The starting design is a nanobody against a peptidase A2 domain-containing protein from Cyanophyceae.

Target: MGEVRVTVKLINATDEKLINRGLLNPNLLRVYETQALVDTGATHAVIPMNIVQLLGLKISGQQIAEFADSRQEVVGLTSSVIIQIEGLDTIQTALVTGSEVLIGQTVLEDLNLLVDCRGERLTLNSKTS

Starting nanobody: DVQLQESGGGLVQAGGSLRLSCAASGSTSGIRAMGWWRQAPGKEREFVARIDIFGVTDLADSVKGRFTISIDSAENTLALQMNRLKPEDTAVYYCFASLRRAYWGQGTQVTVSS

Predicted structure:
């Protein structure tokens, strides 16, 4: 079973809100596009610290994260980030750890996406409409 | 809650045009983007087009130059103008709206005969 990776666009949700209110120049919207690993064993999205910093996200909380090797750590939670996949987006908080962006179950559920492991891609859940 | 209702689907001959509409009702003030996905018979759903609150549009490569997405702000309706339709465009077209999560319509059938 191969890894499922998807292109994601990450957007600072506070920047978007300010732009919508006329309080920030749209050219200042902080956006980052990358390949993310889809991890159905993870509940929350994960964003590495360097990307958190590029997006200007703040650390606004903490949570215990459990990793695939059963190790547990206390990690930070980001301020609101918009995660966009194939034109669909959701507003999330993400765990600050690791070296690559991970997409977990909260994103998949919010966007009604299923993992197609044999096709190594995401598909839209047909039962949501 | 946001409710989405598609309309404008139907039968059309190849080379023809259709205009789909999607009306949003309910708690619509938080909508950040709207768009369309489609599902052809025996295939998985695929992205078609999106427009955000800033008017920025994104279209799938397979429909660029043929489809146009727009919002009628006076009527709070999303439109998809589909020109030069091909049999491959035959699908159920689903409207979506992005708020804190995605909301979906029930879909409208588009059938393009050769």
């Amino acid at each position: 079973m191969g890894e499922v990776r998807v292109t994601v666009k990450l957007i600072n949700a506070t920047d978007e809100k300010l732009i919508n209110r006329g309080l920030l120049n749209p050219n200042l919207l902080r956006v980052y596009e990358t390949q993310a690993l889809v991890d159905t064993g993870a509940t929350h999205a994960v964003i590495p610290m360097n990307i958190v910093q590029l997006l200007g996200l703040k650390i606004s909380g903490q949570q215990i994260a459990e990793f695939a090797d059963s190790r547990q750590e206390v990690v930070g939670l980001t301020s609101s980030v918009i995660i966009q996949i194939e034109g669909l987006d959701t507003i999330q908080t993400a765990l600050v750890t690791g070296s690559e962006v991970l997409i977990g179950q909260t994103v998949l559920e919010d966007l009604n996406l299923l993992v197609d492991c044999r096709g190594e891609r995401l598909t839209l859940n047909s039962k949501t409409s | 809650d946001v409710q989405l209702q598609e309309s404008g689907g139907g039968l059309v001959q190849a080379g023809g045009s259709l205009r789909l509409s999607c009306a949003a009702s309910g708690s619509t003030s938080g909508i950040r983007a709207m768009g369309w996905w489609r599902q052809a018979p025996g295939k998985e759903r695929e992205f078609v087009a999106r427009i955000d609150i800033f008017g920025v549009t994104d279209l799938a490569d397979s429909v660029k130059g043929r489809f146009t997405i727009s919002i009628d702000s006076a009527e709070n309706t999303l439109a998809l103008q589909m020109n030069r339709l091909k049999p491959e465009d035959t699908a159920v077209y689903y409207c979506f709206a992005s708020l804190r999560r995605a909301y979906w319509g029930q879909g409208t059938q588009v059938t393009v005969s050769s």

Numbering runs sequentially along each chain, without an antibody scheme. All structures and binding changes here are computed predictions, and none has been observed experimentally.

The nanobody sits across the target's Glu86–Gly87 loop and the strand that follows it. Its framework residues Trp37, Phe47 and Trp104, along with Phe96 of CDR3, cover the target's Glu86, Gly87, Leu88 and Leu124. The binder's Arg32, Arg50 and Ser98 meet at target Asp89, while CDR2 reaches a helix carrying Glu16, Ile19 and Asn20. Each variant is compared with the parent sequence, meaning the best design so far, and its replacements are kept only if it does better.

Introduce Arg50→Lys and what you get is a large predicted decline in binding. This CDR2 arginine forms a salt bridge with target Asp89, lies against Gly87 and hydrogen-bonds to its backbone. The variant has no reliable pose. Lysine keeps the charge but lacks the flat, branched guanidinium group, which may be what lets arginine serve both partners.

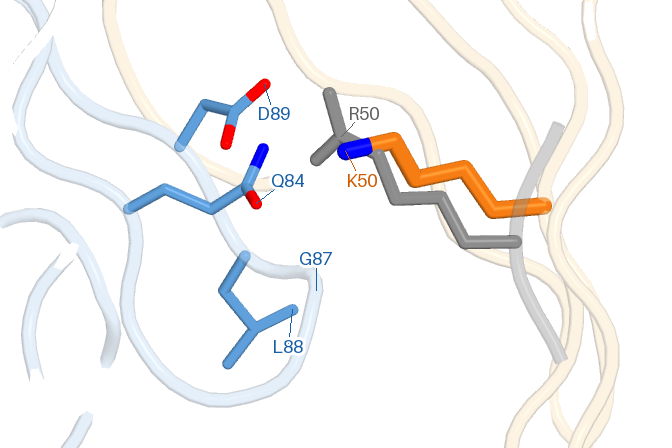
Arg50→Lys near target Gly87 and Asp89, with the old side chain gray, the new one orange and target residues blue. Dashes in these pictures mark polar contacts in a single prediction; the description keeps to bonds found in a majority of the models.

For the Arg100→Gly, Arg101→Asn variant, computed binding deteriorates. In the parent's CDR3, Arg100 makes backbone hydrogen bonds to target Thr90 and Ile91, and Arg101 rests on Asp110. Glycine could loosen that backbone, but the placement is uncertain and the two effects cannot be separated.

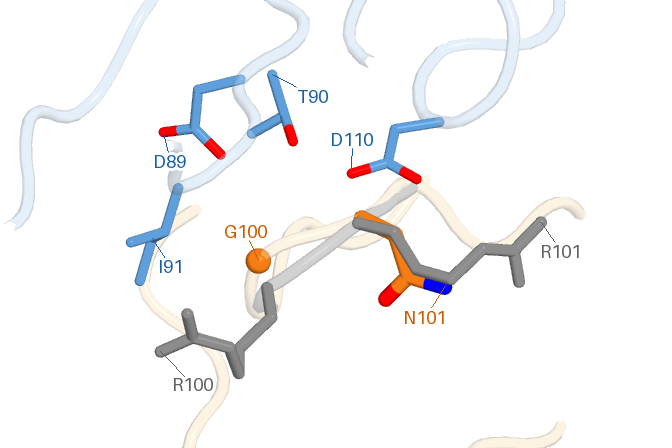
Arg100→Gly and Arg101→Asn beside target Thr90, Ile91 and Asp110.

With Arg32→Lys and Arg50→Leu in place, the binder is predicted to fall far short of the parent. Arg32, in CDR1, forms salt bridges with target Glu16 and Asp89 and lies against Ile82 and Ile91. No dependable complex emerges, plausibly because both arginines serving Asp89 are gone.

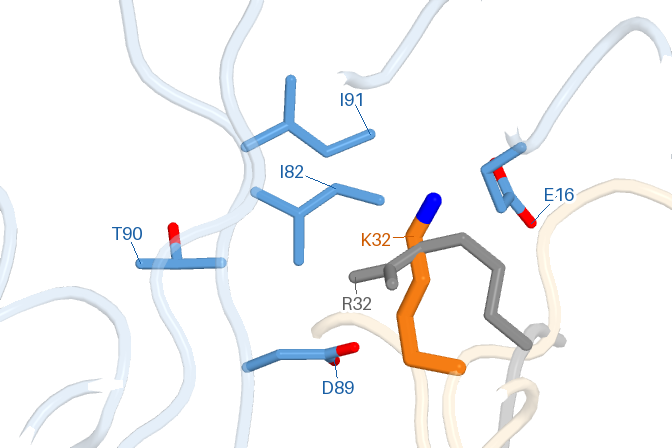
Arg32→Lys among target Glu16, Ile82, Asp89 and Ile91.

After Ser98→His and Arg100→Gln, the binder is predicted to bind more loosely. Ser98, in CDR3, hydrogen-bonds to both the side chain and backbone of target Asp89. A histidine ring may fit there poorly, though without a trustworthy pose the loss cannot be assigned to either replacement.

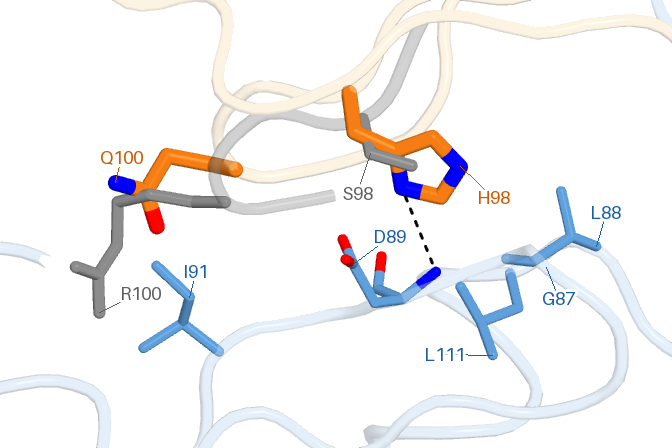
Ser98→His and Arg100→Gln along target Leu88, Asp89 and Ile91.

For Arg32→Met with Arg100→Lys, predicted binding is much lower. The new contacts are unresolved, but methionine cannot reproduce Arg32's salt bridges to target Glu16 and Asp89. That seems a likelier cause than the charge-preserving replacement at 100.

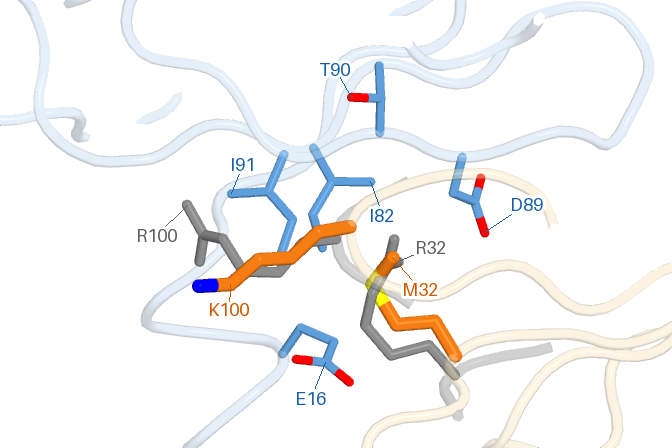
Arg32→Met and Arg100→Lys near target Glu16, Asp89 and Ile91.

Introduce Gly30→Ala and Ser98→Asp, and expected binding drops steeply. Gly30, in CDR1, has no steady target contact, and the variant cannot be placed with confidence. Aspartate at 98 would put a negative charge beside target Asp89, so repulsion is a reasonable guess, although alanine might also disturb CDR1.

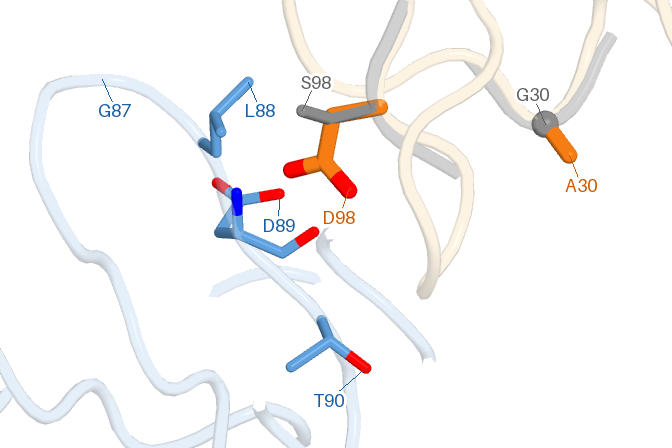
Ser98→Asp and Gly30→Ala laid onto the earlier design's pose, with target Gly87 through Thr90.

For the Phe96→His variant, modelled binding deteriorates sharply. The phenyl ring covers target Gly87 and Leu88, and the complex becomes uncertain without it. Histidine is also aromatic, but it is smaller and more polar, which presumably suits this nonpolar patch badly.

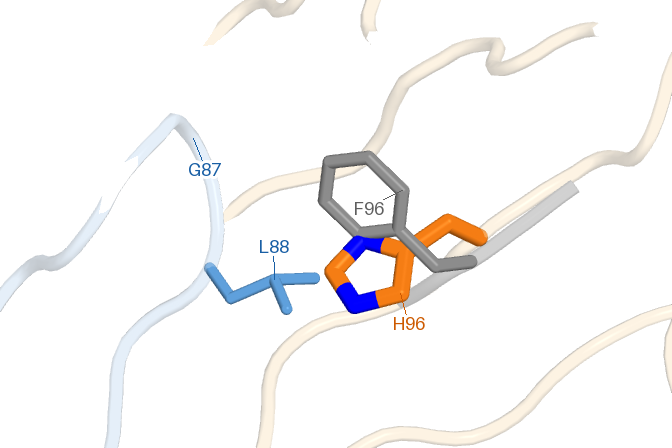
Phe96→His next to target Gly87 and Leu88.

With Ile53→Trp and Arg101→Leu, the modelled binder underperforms the parent by a wide margin. Ile53, in CDR2, sits against target Asn20, and Arg101 against Asp110. Tryptophan might crowd the Asn20 helix, but there is no credible pose to check, and leucine could contribute too.

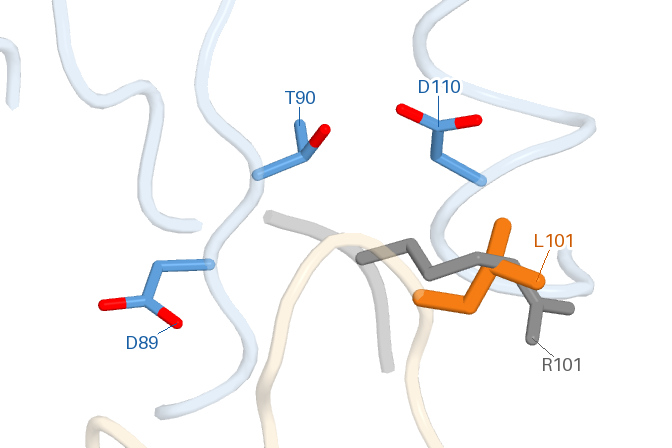
Arg101→Leu with target Asp89, Thr90 and Asp110.

After Ser98→Gly, the binder is expected to bind far more loosely, and its position is poorly defined. This replacement removes the hydroxyl available to target Asp89 and makes the backbone more flexible. Either effect could matter, and merely making room here does not appear to help.

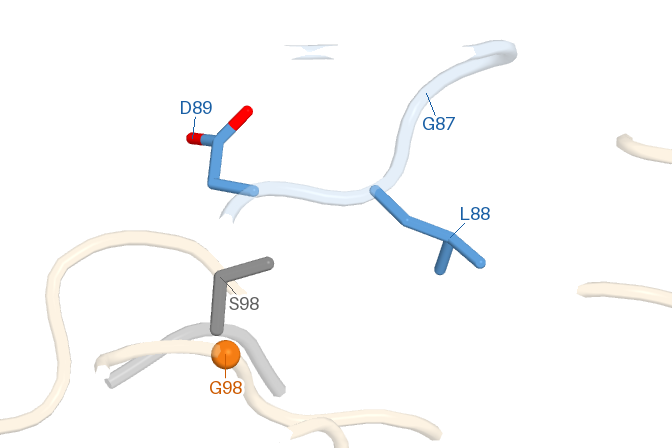
Ser98→Gly beside target Gly87, Leu88 and Asp89.

For Ser98→Gln, predicted binding is lower, though less drastically than with glycine. Glutamine can donate hydrogen bonds, as serine does to target Asp89, but no convincing arrangement is found. Its side chain may be too long for the space.

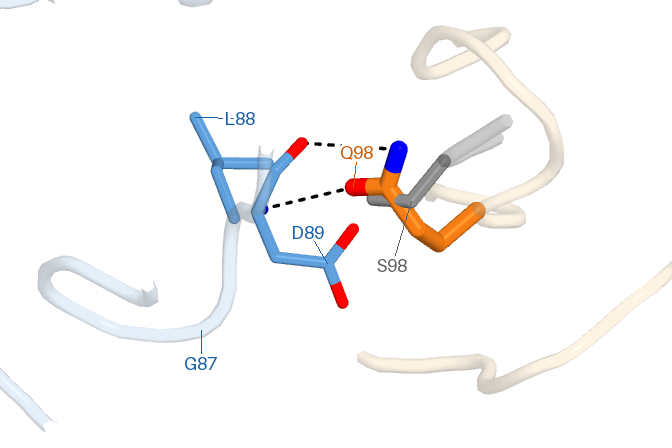
Ser98→Gln facing target Gly87, Leu88 and Asp89.

Introduce Arg32→Leu and the prediction is a severe loss of binding, with no settled pose. Leucine might suit target Ile82 and Ile91, but it offers no charge to Glu16 or Asp89. Made alone, this replacement suggests that hydrophobic contact cannot stand in for the arginine.

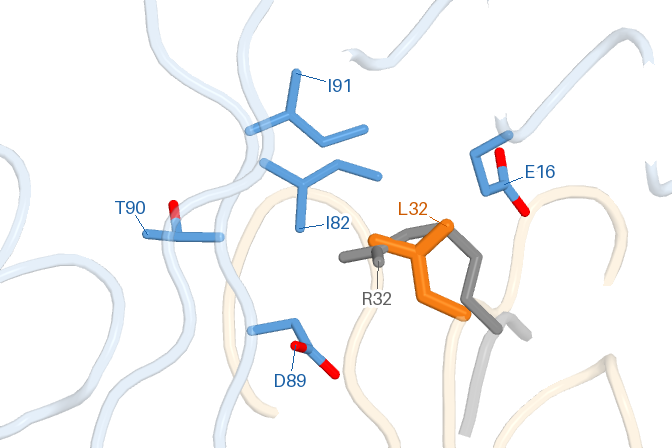
Arg32→Leu among target Glu16, Ile82, Asp89 and Ile91.

For the Arg50→Glu variant, computed binding becomes much weaker. Its placement is unreliable, but glutamate would turn the salt bridge with target Asp89 into a repulsion, and its side chain cannot donate a hydrogen bond to Gly87. Since lysine also fares badly, both charge and shape seem to count.

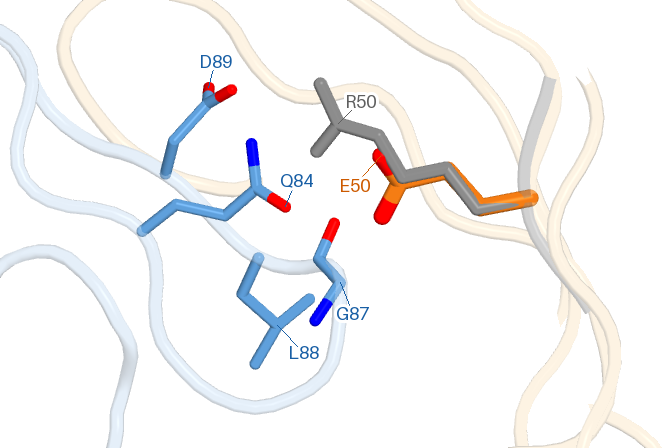
Arg50→Glu laid onto the earlier design's pose, near target Gln84, Gly87 and Asp89.

With Arg32→Trp in place, the binder is expected to trail the parent badly, and its docking is doubtful. Tryptophan is large and can donate a hydrogen bond, yet it forms no salt bridge to target Glu16 or Asp89. Every replacement tried at 32 lacks guanidinium, which may be the common problem.

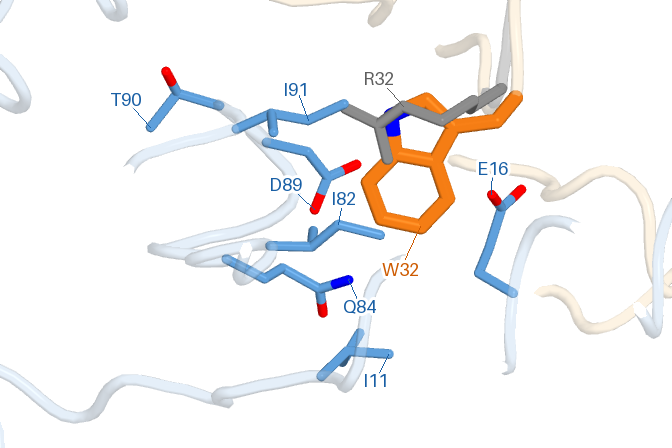
Arg32→Trp surrounded by target Ile11, Glu16, Ile82, Asp89 and Ile91.

After Arg101→Val, the binder is predicted to bind about as before. Valine rests on target Asp110 as arginine does, so positive charge here looks dispensable. Elsewhere, the binder's Arg50 gains contact with target Gln84, while Arg100 loses its backbone hydrogen bond to Ile91. Valine is not kept, and the starting design remains the parent sequence.

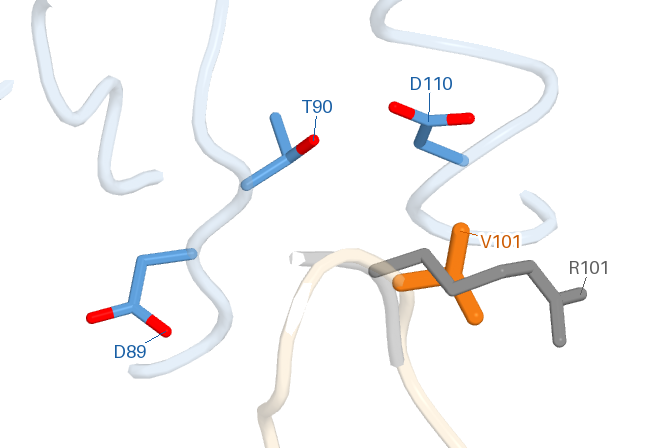
Arg101→Val near target Thr90 and Asp110.

For Arg50→Lys with Phe96→Leu, predicted binding is lower. Both original residues touch target Gly87, with Arg50 also holding Asp89 and Phe96 covering Leu88. The decline is milder than for Arg50→Lys alone, but the pose is too uncertain to explain why.

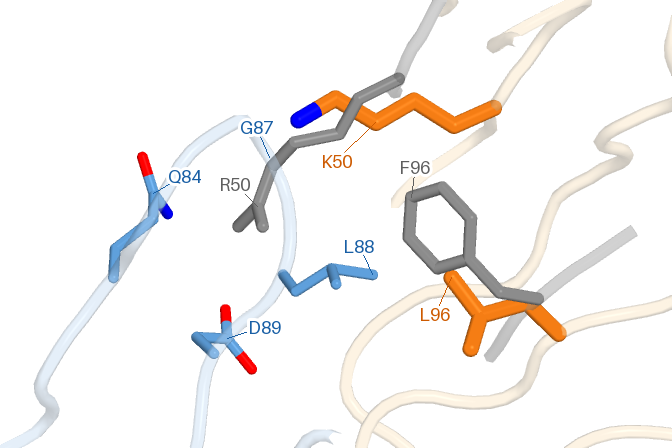
Arg50→Lys and Phe96→Leu around target Gly87, Leu88 and Asp89.

Introduce Phe54→Arg and you get a predicted improvement in binding. In CDR2, phenylalanine lies against target Glu16 and Ile19, whereas arginine keeps only Ile19. The binder's Trp37 also gains target Leu113, and Ser98 loses its hydrogen bond to the Asp89 backbone. These contacts do not readily explain the gain. Positive charge near Glu16 may help, though no salt bridge appears. This variant becomes the parent sequence.

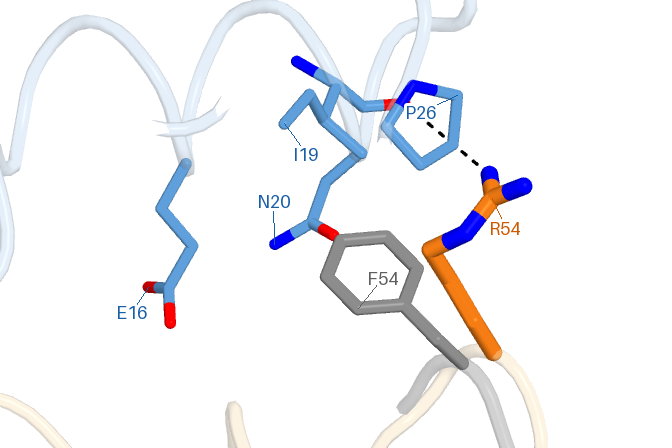
Phe54→Arg beside target Glu16, Ile19 and Asn20.

For the Ser98→Asn, Arg100→Asp variant, modelled binding improves on that new parent. Asn98 keeps the hydrogen bond to the side chain of target Asp89, adds bonds to the Gly87 and Asp89 backbone, and nestles against Leu88 and Asp89. Asp100 gives up arginine's packing against Ile91 but retains the backbone bonds to Thr90 and Ile91.

Shorter than glutamine and uncharged, unlike aspartate, asparagine may have just the right reach and chemistry for the strand edge. Neither replacement is tested alone, so the credit stays with the pair, and both carry forward.

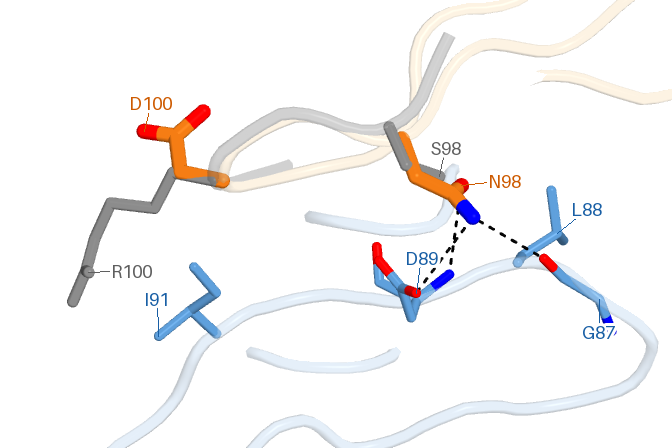
Ser98→Asn and Arg100→Asp along target Gly87, Leu88, Asp89 and Ile91.

With Gly30→Ser and Asp52→Asn in place, the binder is predicted to outbind the parent. Neither position steadily touches the target, before or after. The binder's Arg54 gains a hydrogen bond to target Asn20, while Arg45 loses its contacts with Leu122 and Thr123, and Tyr94 loses Leu124. Any benefit may be indirect, through the shapes of CDR1 and CDR2 or the removal of a negative charge. Both replacements are kept.

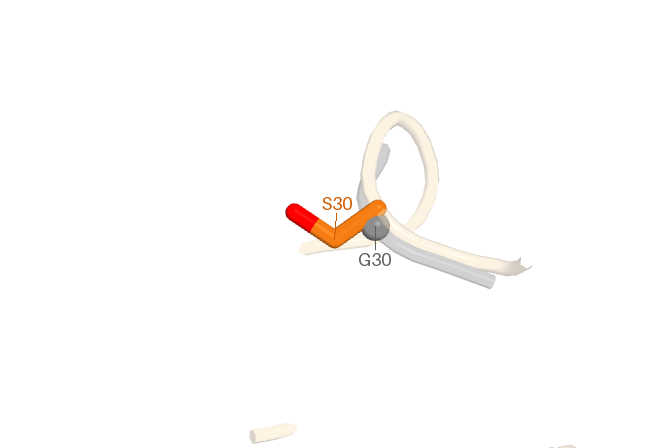
Gly30→Ser, with no target residue close enough to be drawn.

The best design overall therefore combines Gly30→Ser, Asp52→Asn, Phe54→Arg, Ser98→Asn and Arg100→Asp. It is predicted to bind far better than the starting nanobody, with a confidently modelled interface.

Final nanobody: DVQLQESGGGLVQAGGSLRLSCAASGSTSSIRAMGWWRQAPGKEREFVARINIRGVTDLADSVKGRFTISIDSAENTLALQMNRLKPEDTAVYYCFANLDRAYWGQGTQVTVSS

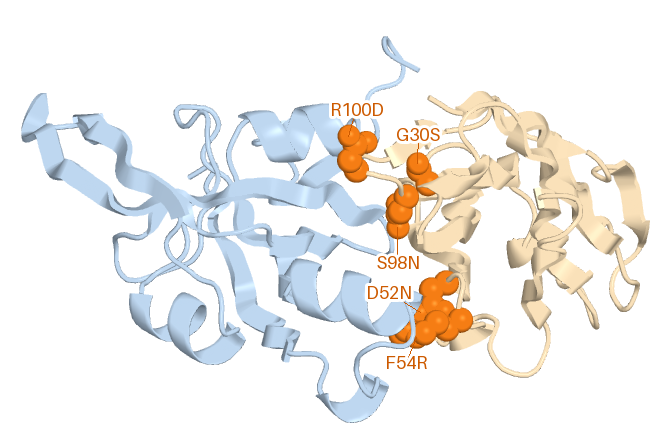
The whole final complex, with the target pale blue, the binder pale orange and side chains that differ from the start as orange spheres.

For this target, the predictions favor a binder organized around Asp89. That means arginine at binder position 32, bridging it and Glu16, and arginine at 50, linking it to the Gly87 backbone. Position 98 suits a compact, neutral hydrogen-bonding side chain, with asparagine in the best design. Phenylalanine at 96 covers target Gly87 and Leu88, supported by the framework aromatics Trp37, Phe47 and Trp104. Those three were never varied, nor was the binder's Glu44, which forms a salt bridge with target Arg121.

There appears to be more freedom around this center. Arginine is favored over phenylalanine at 54, by the target's Ile19 and Asn20. Position 100 works largely through backbone bonds to Thr90 and Ile91, accepting aspartate alongside Asn98, and 101 tolerates valine. The predictions argue against replacing Arg32 or Arg50, even with lysine, and against acidic side chains at 50 or 98, histidine at 96, and glycine or longer side chains such as glutamine at 98.